Maturing a three-helix minibinder in silico against a greasy helical groove

A binder for this site has to cover a long, mostly nonpolar surface. Target helices line it with alanine, valine, leucine and flexible methionine, a short strand adds a second greasy patch, and glutamines, an aspartate and a proline-rich loop lie among them or at the edges. The binder must bury enough oily surface without stranding charge there, and still satisfy the polar groups it meets.

The target is a secreted protein from Granulibacter bethesdensis, and the sequence shown may be one domain of it. Structures and outcomes alike are computed, not measured: each change in binding reflects how favourably a structure prediction model judged that variant's interface. Whether any of these designs really binds is unknown.

Target sequence: MTLTRHVLPAFVAGLFSIGVAQAADAPSAIPAPTADMKAVRLAAANQLGVLEYCQSRGDISAETLDIQRKIIAMLPPPADAGEAAAEQTGKGGTVSMGGQTISIEDAAKRQQTTPTALCKQMETMLKQNMAQMNSQMNGLKK

Starting minibinder, the first parent sequence: MKKLKKKIKKRIEKKMEETKEYDPEFAEIIRRVVDEYLEKVDDGPDDDLEEKLMEIFPIAMILFWLIKWFYFLFNPNN

Predicted starting complex, target first:
């Protein structure tokens, strides 16, 4: 039952005094992620969302999404709180990197191609990248 | 261990040169991330040094793929 309206002020009053009381709450021994790693994680999450958009169109296989999920899992922890939103942006067909955005439809138009062809090219690039990773890792051990 | 670190750095530098004209600002972000990770390996315990170094290369490859991926999508003549 959601009948209570304007009873909200009393419970949020703590927002004005939060910064005074919590200064010594958790001194961290672990270095915080850099802003640069945050940008990388957001870009990788957006890429997953864009691949999900392509899969929802029927242009690529669901197994391709698992490749990108494995790639994100290779990145150093912790995850960034903004990753869910970046992924959701990609699910809507929007590519986002460092404050720049373009829709898949507009990217395809710029390249004088179709969203289907662009999605398939992205799938091919991802699969080739994984094959190159395995080859390069093997060469480092020799 | 110094030999493996050199091999990793050489391959990373080659990739940086290949992707420099795509997006120099994002390429610099990737360089800083890789350099910071390498410094943490140098400052850490020596017990798993080889294993830690072998973790750096796939991370660097993923970063270069992100540059290539976004450059491909943002540029009209690809």

The binder has three helices. In the starting model, helix 1 ran beside the target's Q136 and L140, and helix 2 lay near D36 and M37. Helix 3 supplied most of the contacts, with a row of large hydrophobic side chains. Each mutant below was built on the parent sequence of its moment.

1. The first mutant carried R32M on helix 2 with L66M and K68A on helix 3. It scored about level with the parent sequence, which was kept. R32 had formed a salt bridge with the target's D36, while M32 only grazed A35. M66 still covered A44 and also reached V40 and A43, and position 68 stayed at the margin near M125. The added methionine contact may have offset the lost charge pair, but the substitutions were not separated.

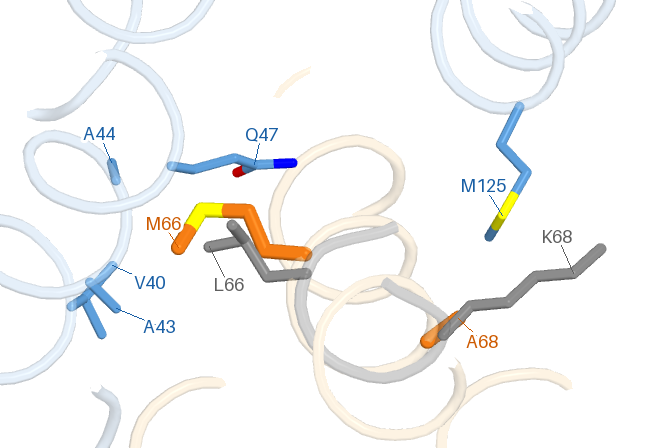
Close-up of L66M and K68A, old side chains gray and new ones orange, with target residues V40, A43, A44, Q47 and M125 in blue. In every panel, a dashed line is a polar contact in that particular model; a bond that most other predictions lack is treated as absent in the text.

2. The next mutant combined R11Y on helix 1 with F57L and K68L on helix 3. It was predicted to bind worse, so the parent sequence stayed. R11 had hydrogen-bonded to Q136, side chain and backbone, and rested on L140; Y11 made only slight contact with Q136. L57 touched the same three residues as F57 had, namely Q136, M137 and L140. The lost arginine hydrogen bonds are one plausible cause, though leucine is also smaller than phenylalanine, and the trial cannot divide the blame.

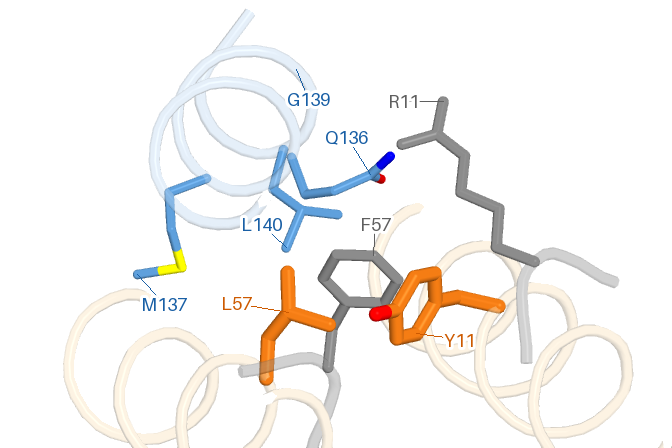
Close-up of F57L and R11Y, with target residues Q136, M137, G139 and L140.

3. R11M, K68I and F74E were then tried together, the last of these near the end of helix 3. This mutant scored below the parent sequence, which remained in place. F74 had covered V95, Q100, T101 and I102 on the target, and its backbone had hydrogen-bonded to R110. E74 kept only I102. M11 lost the hydrogen bonds to Q136, and I68 had no steady contact. Putting a charge against the nonpolar V95 and I102 probably hurt, but the change at position 11 may have contributed.

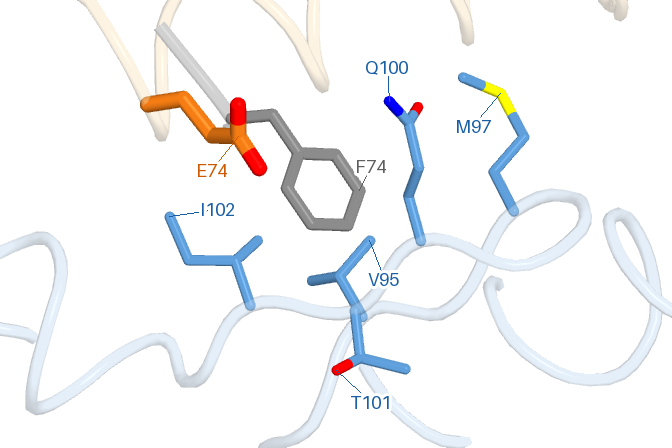
Close-up of F74E, with target residues V95, M97, Q100, T101 and I102.

4. Another triple mutant joined Y37W on helix 2 to F57H and M61I on helix 3. It was predicted to impair binding, and the parent sequence was retained. H57 gained a hydrogen bond to Q136 and still touched L140, but lost M137. I61 exchanged Q132 for M133, and W37 lost the slight contact that Y37 had made with P76. Histidine is more polar than phenylalanine and may suit the greasy M137 less well, though three changes were made at once.

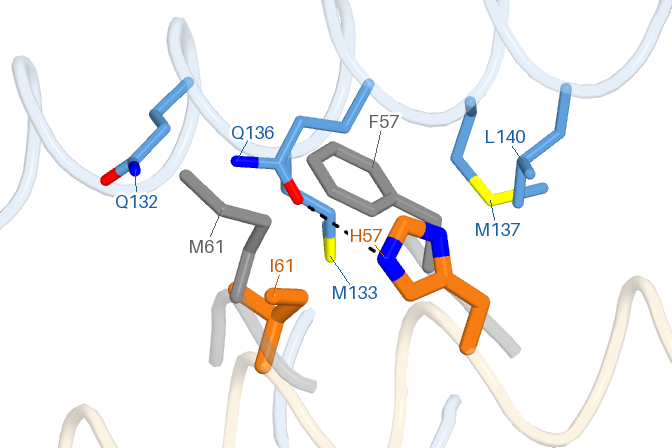
Close-up of F57H and M61I, with target residues Q132, M133, Q136, M137 and L140.

5. K7R on helix 1 was paired with W65I on helix 3. The score hardly moved, and the parent sequence was not replaced. R7 made the same light contacts as K7, with G139, L140 and K142. W65 had spanned I71, N129, M130 and M133, whereas I65 held only N129. The contacts do not explain why so large a loss of surface cost so little.

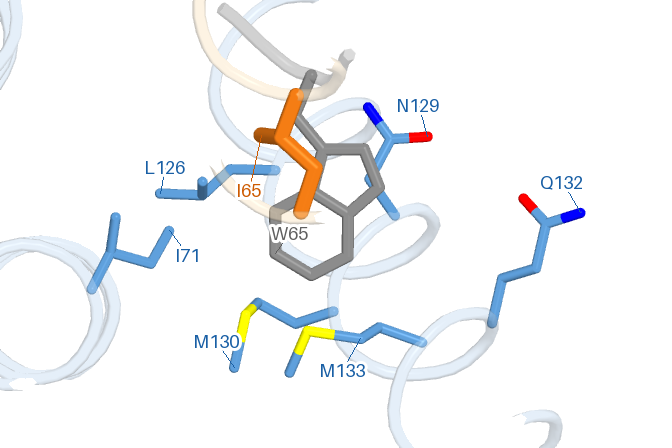
Close-up of W65I, with target residues I71, L126, N129, M130, Q132 and M133.

6. A single substitution, F57H, came next. On its own it scored below the parent sequence, which carried on unchanged. H57 touched the same Q136, M137 and L140 as F57 and added a hydrogen bond to Q136, while R11 lost its bond to that side chain. The new polar contact evidently did not compensate. A likely reason is that phenylalanine is the more hydrophobic ring, which suits M137 and L140. This also shows that F57H was enough by itself to lower the score in mutant 4.

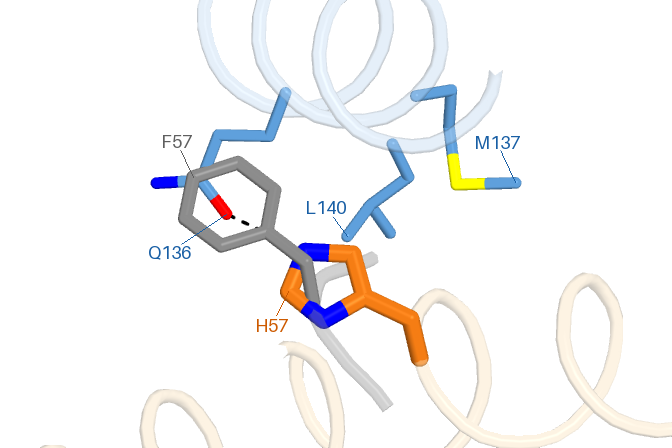
Close-up of F57H, with target residues Q136, M137 and L140.

7. E36Y was tested alone on helix 2. It ranked about equal to the parent sequence and was not adopted. E36 had no steady contact, while Y36 lay along the target loop I30, A32, P31 and P33, its side chain hydrogen-bonding to the backbone of I30 and P31. An aromatic ring suits a proline-rich loop, yet the score did not rise. R11 lost its hydrogen bond to the Q136 side chain in this model, but whether that offset the gain is unclear.

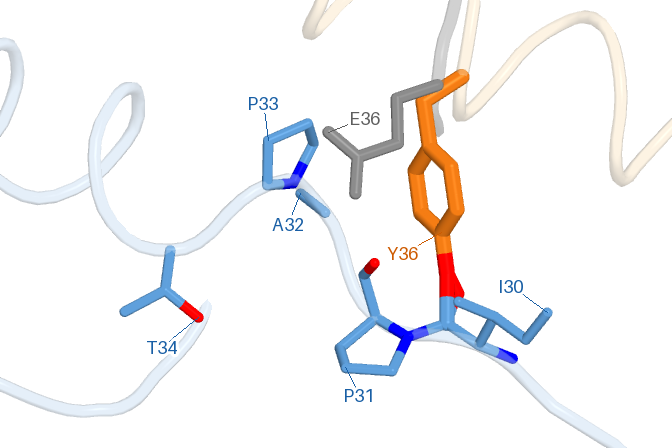
Close-up of E36Y, with target residues I30, P31, A32, P33 and T34.

8. L73V trimmed one side chain on helix 3. Predicted binding was essentially unchanged, and the parent sequence stood. L73 had touched V95, L118 and M122; V73 kept V95 alone, while the neighbouring L66 picked up V40. Valine is smaller but equally nonpolar, which may be why the site tolerated it.

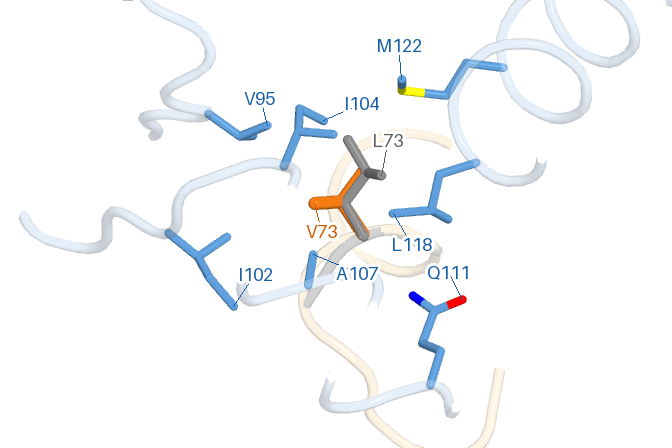
Close-up of L73V, with target residues V95, I102, I104, A107, Q111, L118 and M122.

9. K15P on helix 1, E36Y on helix 2 and I59L on helix 3 were combined. This mutant was predicted to bind better and became the new parent sequence. Y36 again covered I30, A32 and both prolines, this time without the hydrogen bonds, and nearby V33 and E39 gained P33 and I30. L59 rested on P76 just as I59 had, and P15 had no steady contact. The ring on the loop is the clearest new contact, but E36Y alone had left the score level, so the gain belongs to the combination.

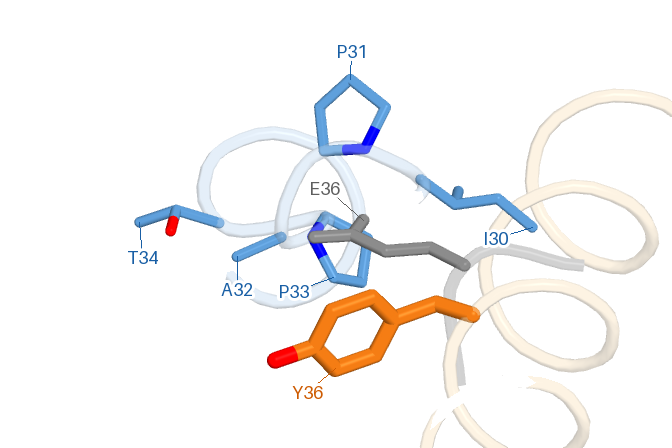
Close-up of E36Y, with target residues I30, P31, A32, P33 and T34.

10. I29V on helix 2 was made by itself. It scored above the parent sequence and was carried forward. I29 had touched D36; V29 kept that contact and added the target's F16, while I62 on helix 3 gained M133. Valine is the smaller side chain, so a slightly closer fit here is a reasonable inference, though the difference in contacts is small.

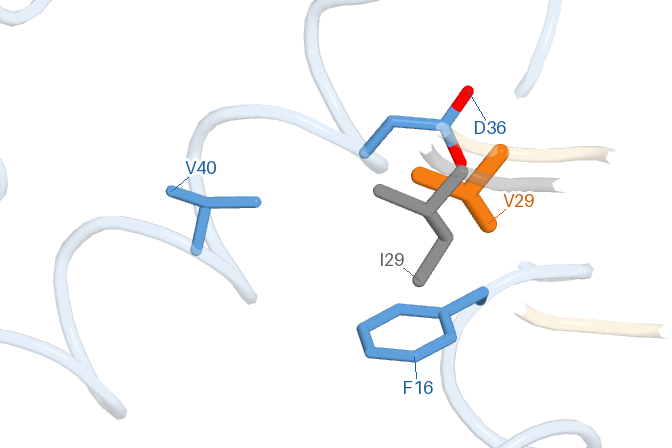
Close-up of I29V, with target residues F16, D36 and V40.

11. K3E, near the start of helix 1, was paired with F74L. The mutant was predicted to bind worse than the parent sequence, which held its place. Position 3 had no steady contact before or after. F74 had covered L8, V95, Q100, T101 and I102 on the target, whereas L74 kept only I102, along with the backbone hydrogen bond to R110. Leucine is greasy but smaller than phenylalanine, so lost coverage is the likeliest cause, although K3E was not tested apart.

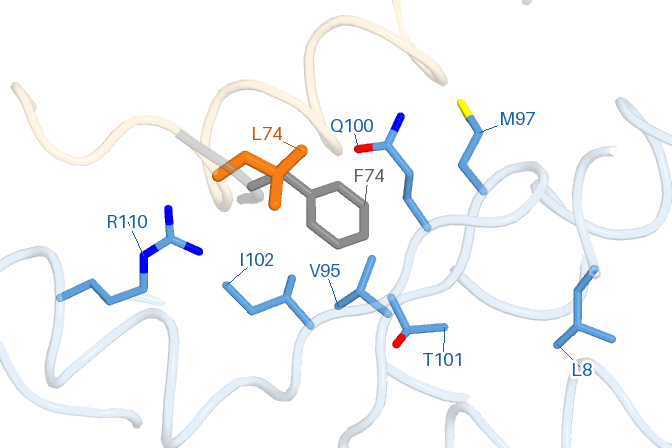
Close-up of F74L, with target residues L8, V95, M97, Q100, T101, I102 and R110.

12. R32Q on helix 2 was joined by F70I and F72D on helix 3. This mutant scored far below the parent sequence, which was kept. The whole binder moved to a different placement on the target. Q32 lost the salt bridge with D36, I70 held only M97 of the earlier A43, V95, S96 and M97, and D72 lost L118, Q121, M125 and its hydrogen bond to Q111. A charged aspartate replacing a phenylalanine among nonpolar residues is a strong suspect, but the three effects cannot be separated.

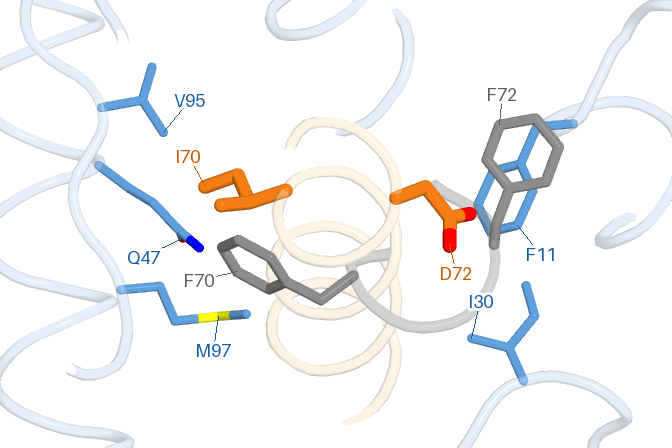
Close-up of F70I and F72D, the old binder laid onto the new pose, with target residues F11, I30, Q47, V95 and M97.

13. V33I on helix 2 and P58E on helix 3 were introduced together. The pair was predicted to improve binding and became the parent sequence. I33 kept P33 and M37 and added D36. E58 stayed against M133 and M137, as P58 had. Isoleucine's extra bulk may have helped at position 33, but neither substitution was tried alone.

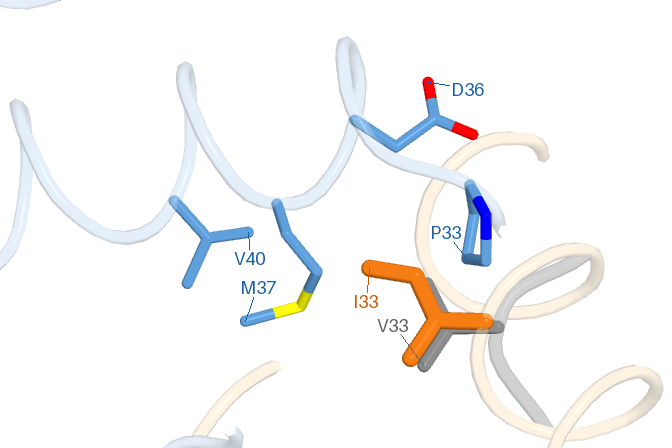
Close-up of V33I, with target residues P33, D36, M37 and V40.

14. F74E was now tested without companions. It was predicted to impair binding, leaving the parent sequence as it was. F74 had covered V95, Q100, T101 and I102 and bonded through its backbone to R110; E74 only brushed Q100 and R110. A charged side chain is a poor replacement for an aromatic one beside V95 and I102. The drop seen with F74E in mutant 3 therefore did not need the other two substitutions.

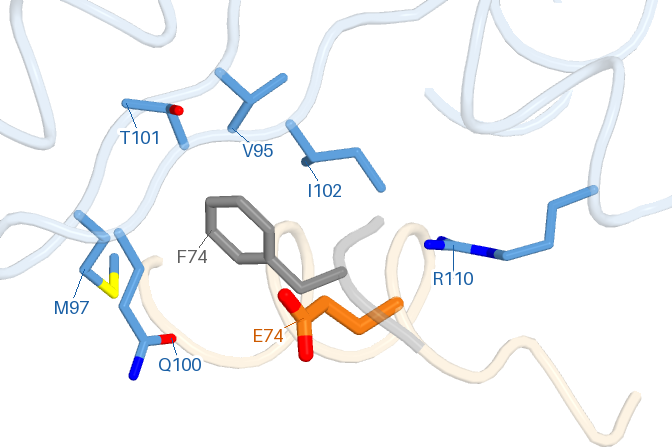
Close-up of F74E, with target residues V95, M97, Q100, T101, I102 and R110.

15. F70N replaced another helix 3 aromatic. The mutant scored below the parent sequence and was set aside. F70 had touched A43, V95 and M97, and N70 kept only M97. Asparagine is smaller and polar, a poor match for those three nonpolar residues.

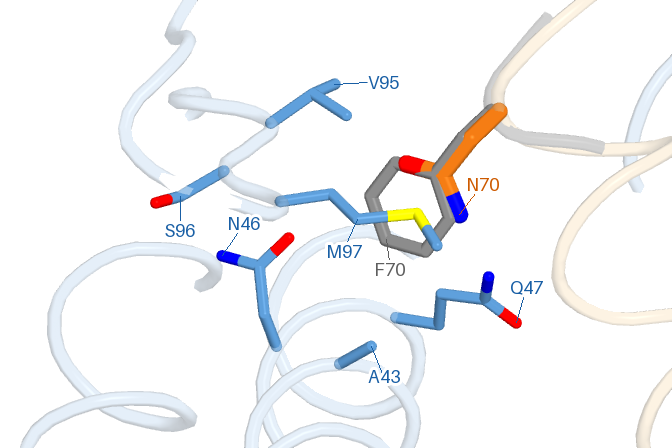
Close-up of F70N, with target residues A43, N46, Q47, V95, S96 and M97.

16. L73V was repeated in the newer parent sequence. Once more the score stayed about the same, and the leucine was kept. V73 lost L118 but held V95 and M122, and its backbone formed a hydrogen bond to Q111. As before, one nonpolar side chain seems able to stand in for the other.

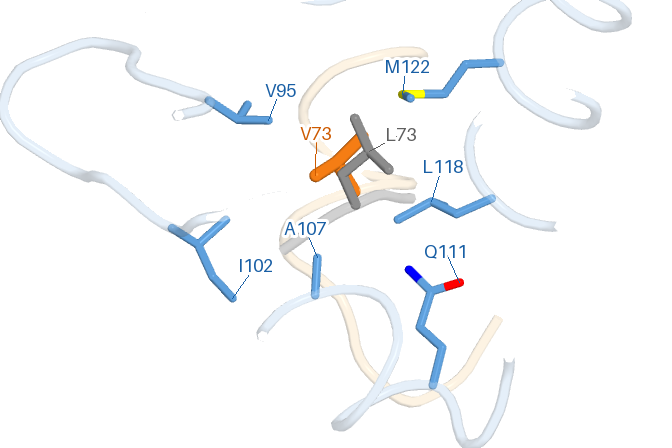
Close-up of L73V, with target residues V95, I102, A107, Q111, L118 and M122.

17. D43K reversed a charge at the end of helix 2. Predicted binding did not shift appreciably, and the parent sequence was left alone. D43 had no steady contact, and K43 came only lightly against P27, S28 and A29. Those residues carry no charge for a lysine to pair with, which may explain the flat result.

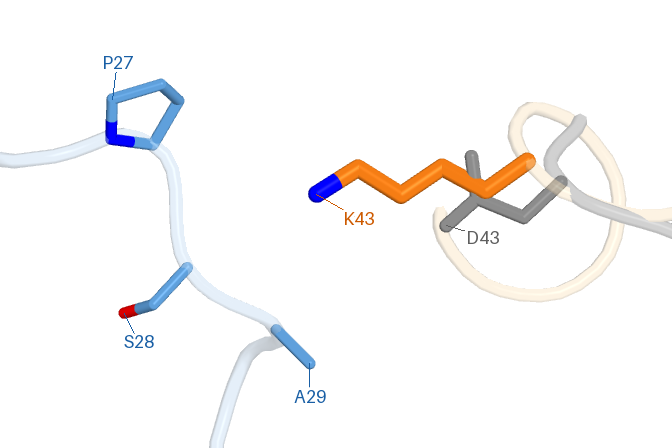
Close-up of D43K, with target residues P27, S28 and A29.

18. E55D shortened an acidic side chain on helix 3. The mutant ranked level with the parent sequence, which continued. Neither residue had a steady contact with the target, and the negative charge was preserved, so little change would be expected. Elsewhere, E39 gained a hydrogen bond to the backbone of I30, with no visible benefit to the score.

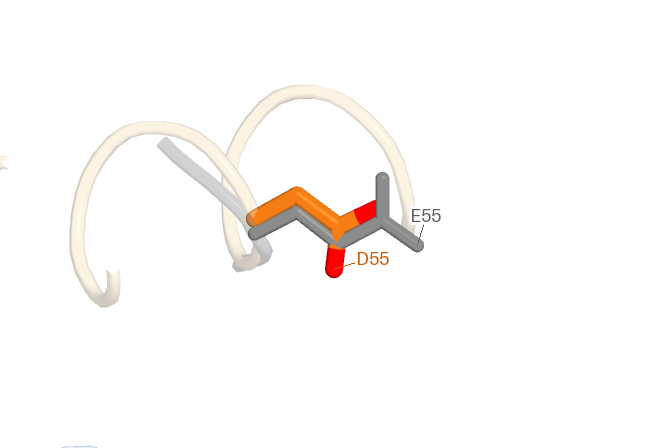
Close-up of E55D, with no target residue close enough to be drawn.

19. W65I, L73V and P76G were combined at the far half of helix 3 and the tail beyond it. The mutant came out about even with the parent sequence and did not displace it. I65 touched N129, M130 and M133, where W65 had held N129 and M133. V73 again kept V95 and M122, and G76 retained a slight contact with Q111. The nonpolar contacts were largely preserved, which probably accounts for the tolerance.

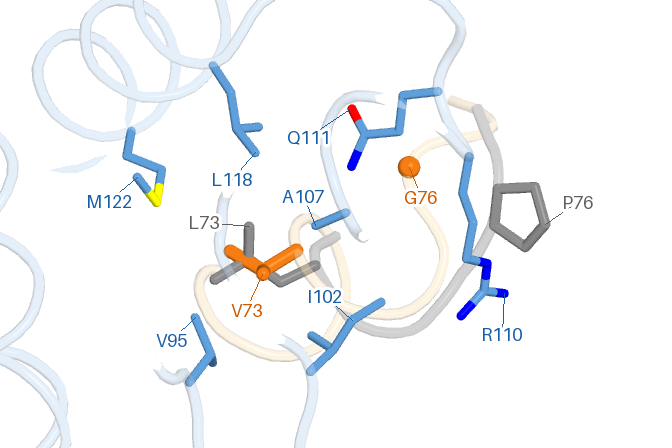
Close-up of L73V and P76G, with target residues V95, I102, A107, R110, Q111, L118 and M122.

The best design overall was mutant 13, predicted to bind far better than the starting sequence. It differs from the start by K15P, I29V, V33I, E36Y, P58E and I59L.

Final minibinder: MKKLKKKIKKRIEKPMEETKEYDPEFAEVIRRIVDYYLEKVDDGPDDDLEEKLMEIFELAMILFWLIKWFYFLFNPNN

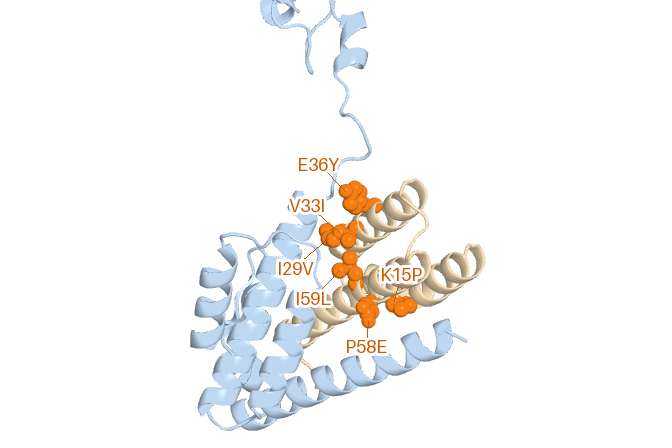
The whole final complex, target pale blue and binder pale orange, with the side chains that differ from the start shown as orange spheres.

What does this target want from a binder? The predictions favor a helix 3 that presents large aromatic side chains. Phenylalanine is preferred at position 74, against V95 and I102, where glutamate alone lowered the score and leucine did so alongside K3E. It is also preferred at 70, against A43, V95 and M97, where asparagine alone was worse, and at 57, against M137 and L140, where histidine alone was worse. F72 probably belongs with them, but its only test was in a triple mutant. Positions 65 and 73 are more forgiving: isoleucine and valine, respectively, held the score, so they seem to need a nonpolar side chain rather than one exact shape.

On helix 2, valine is favored at 29. Tyrosine at 36 covers the proline-rich loop around P31 and P33, but it raised the score only in combination. Isoleucine at 33 and glutamate at 58 are favored as a pair. R11, beside Q136, and R32, paired with D36, look worth keeping, but the evidence is mixed: both were changed only in combinations, and one mutant that lost R32 held level.

The main thing to avoid is a polar or charged side chain in place of the phenylalanines that face the target's nonpolar residues. A new hydrogen bond did not rescue that exchange at 57. Nor do added contacts guarantee a better prediction, as E36Y alone showed. Changes at positions with little or no target contact, such as 43 and 55, are predicted to matter little.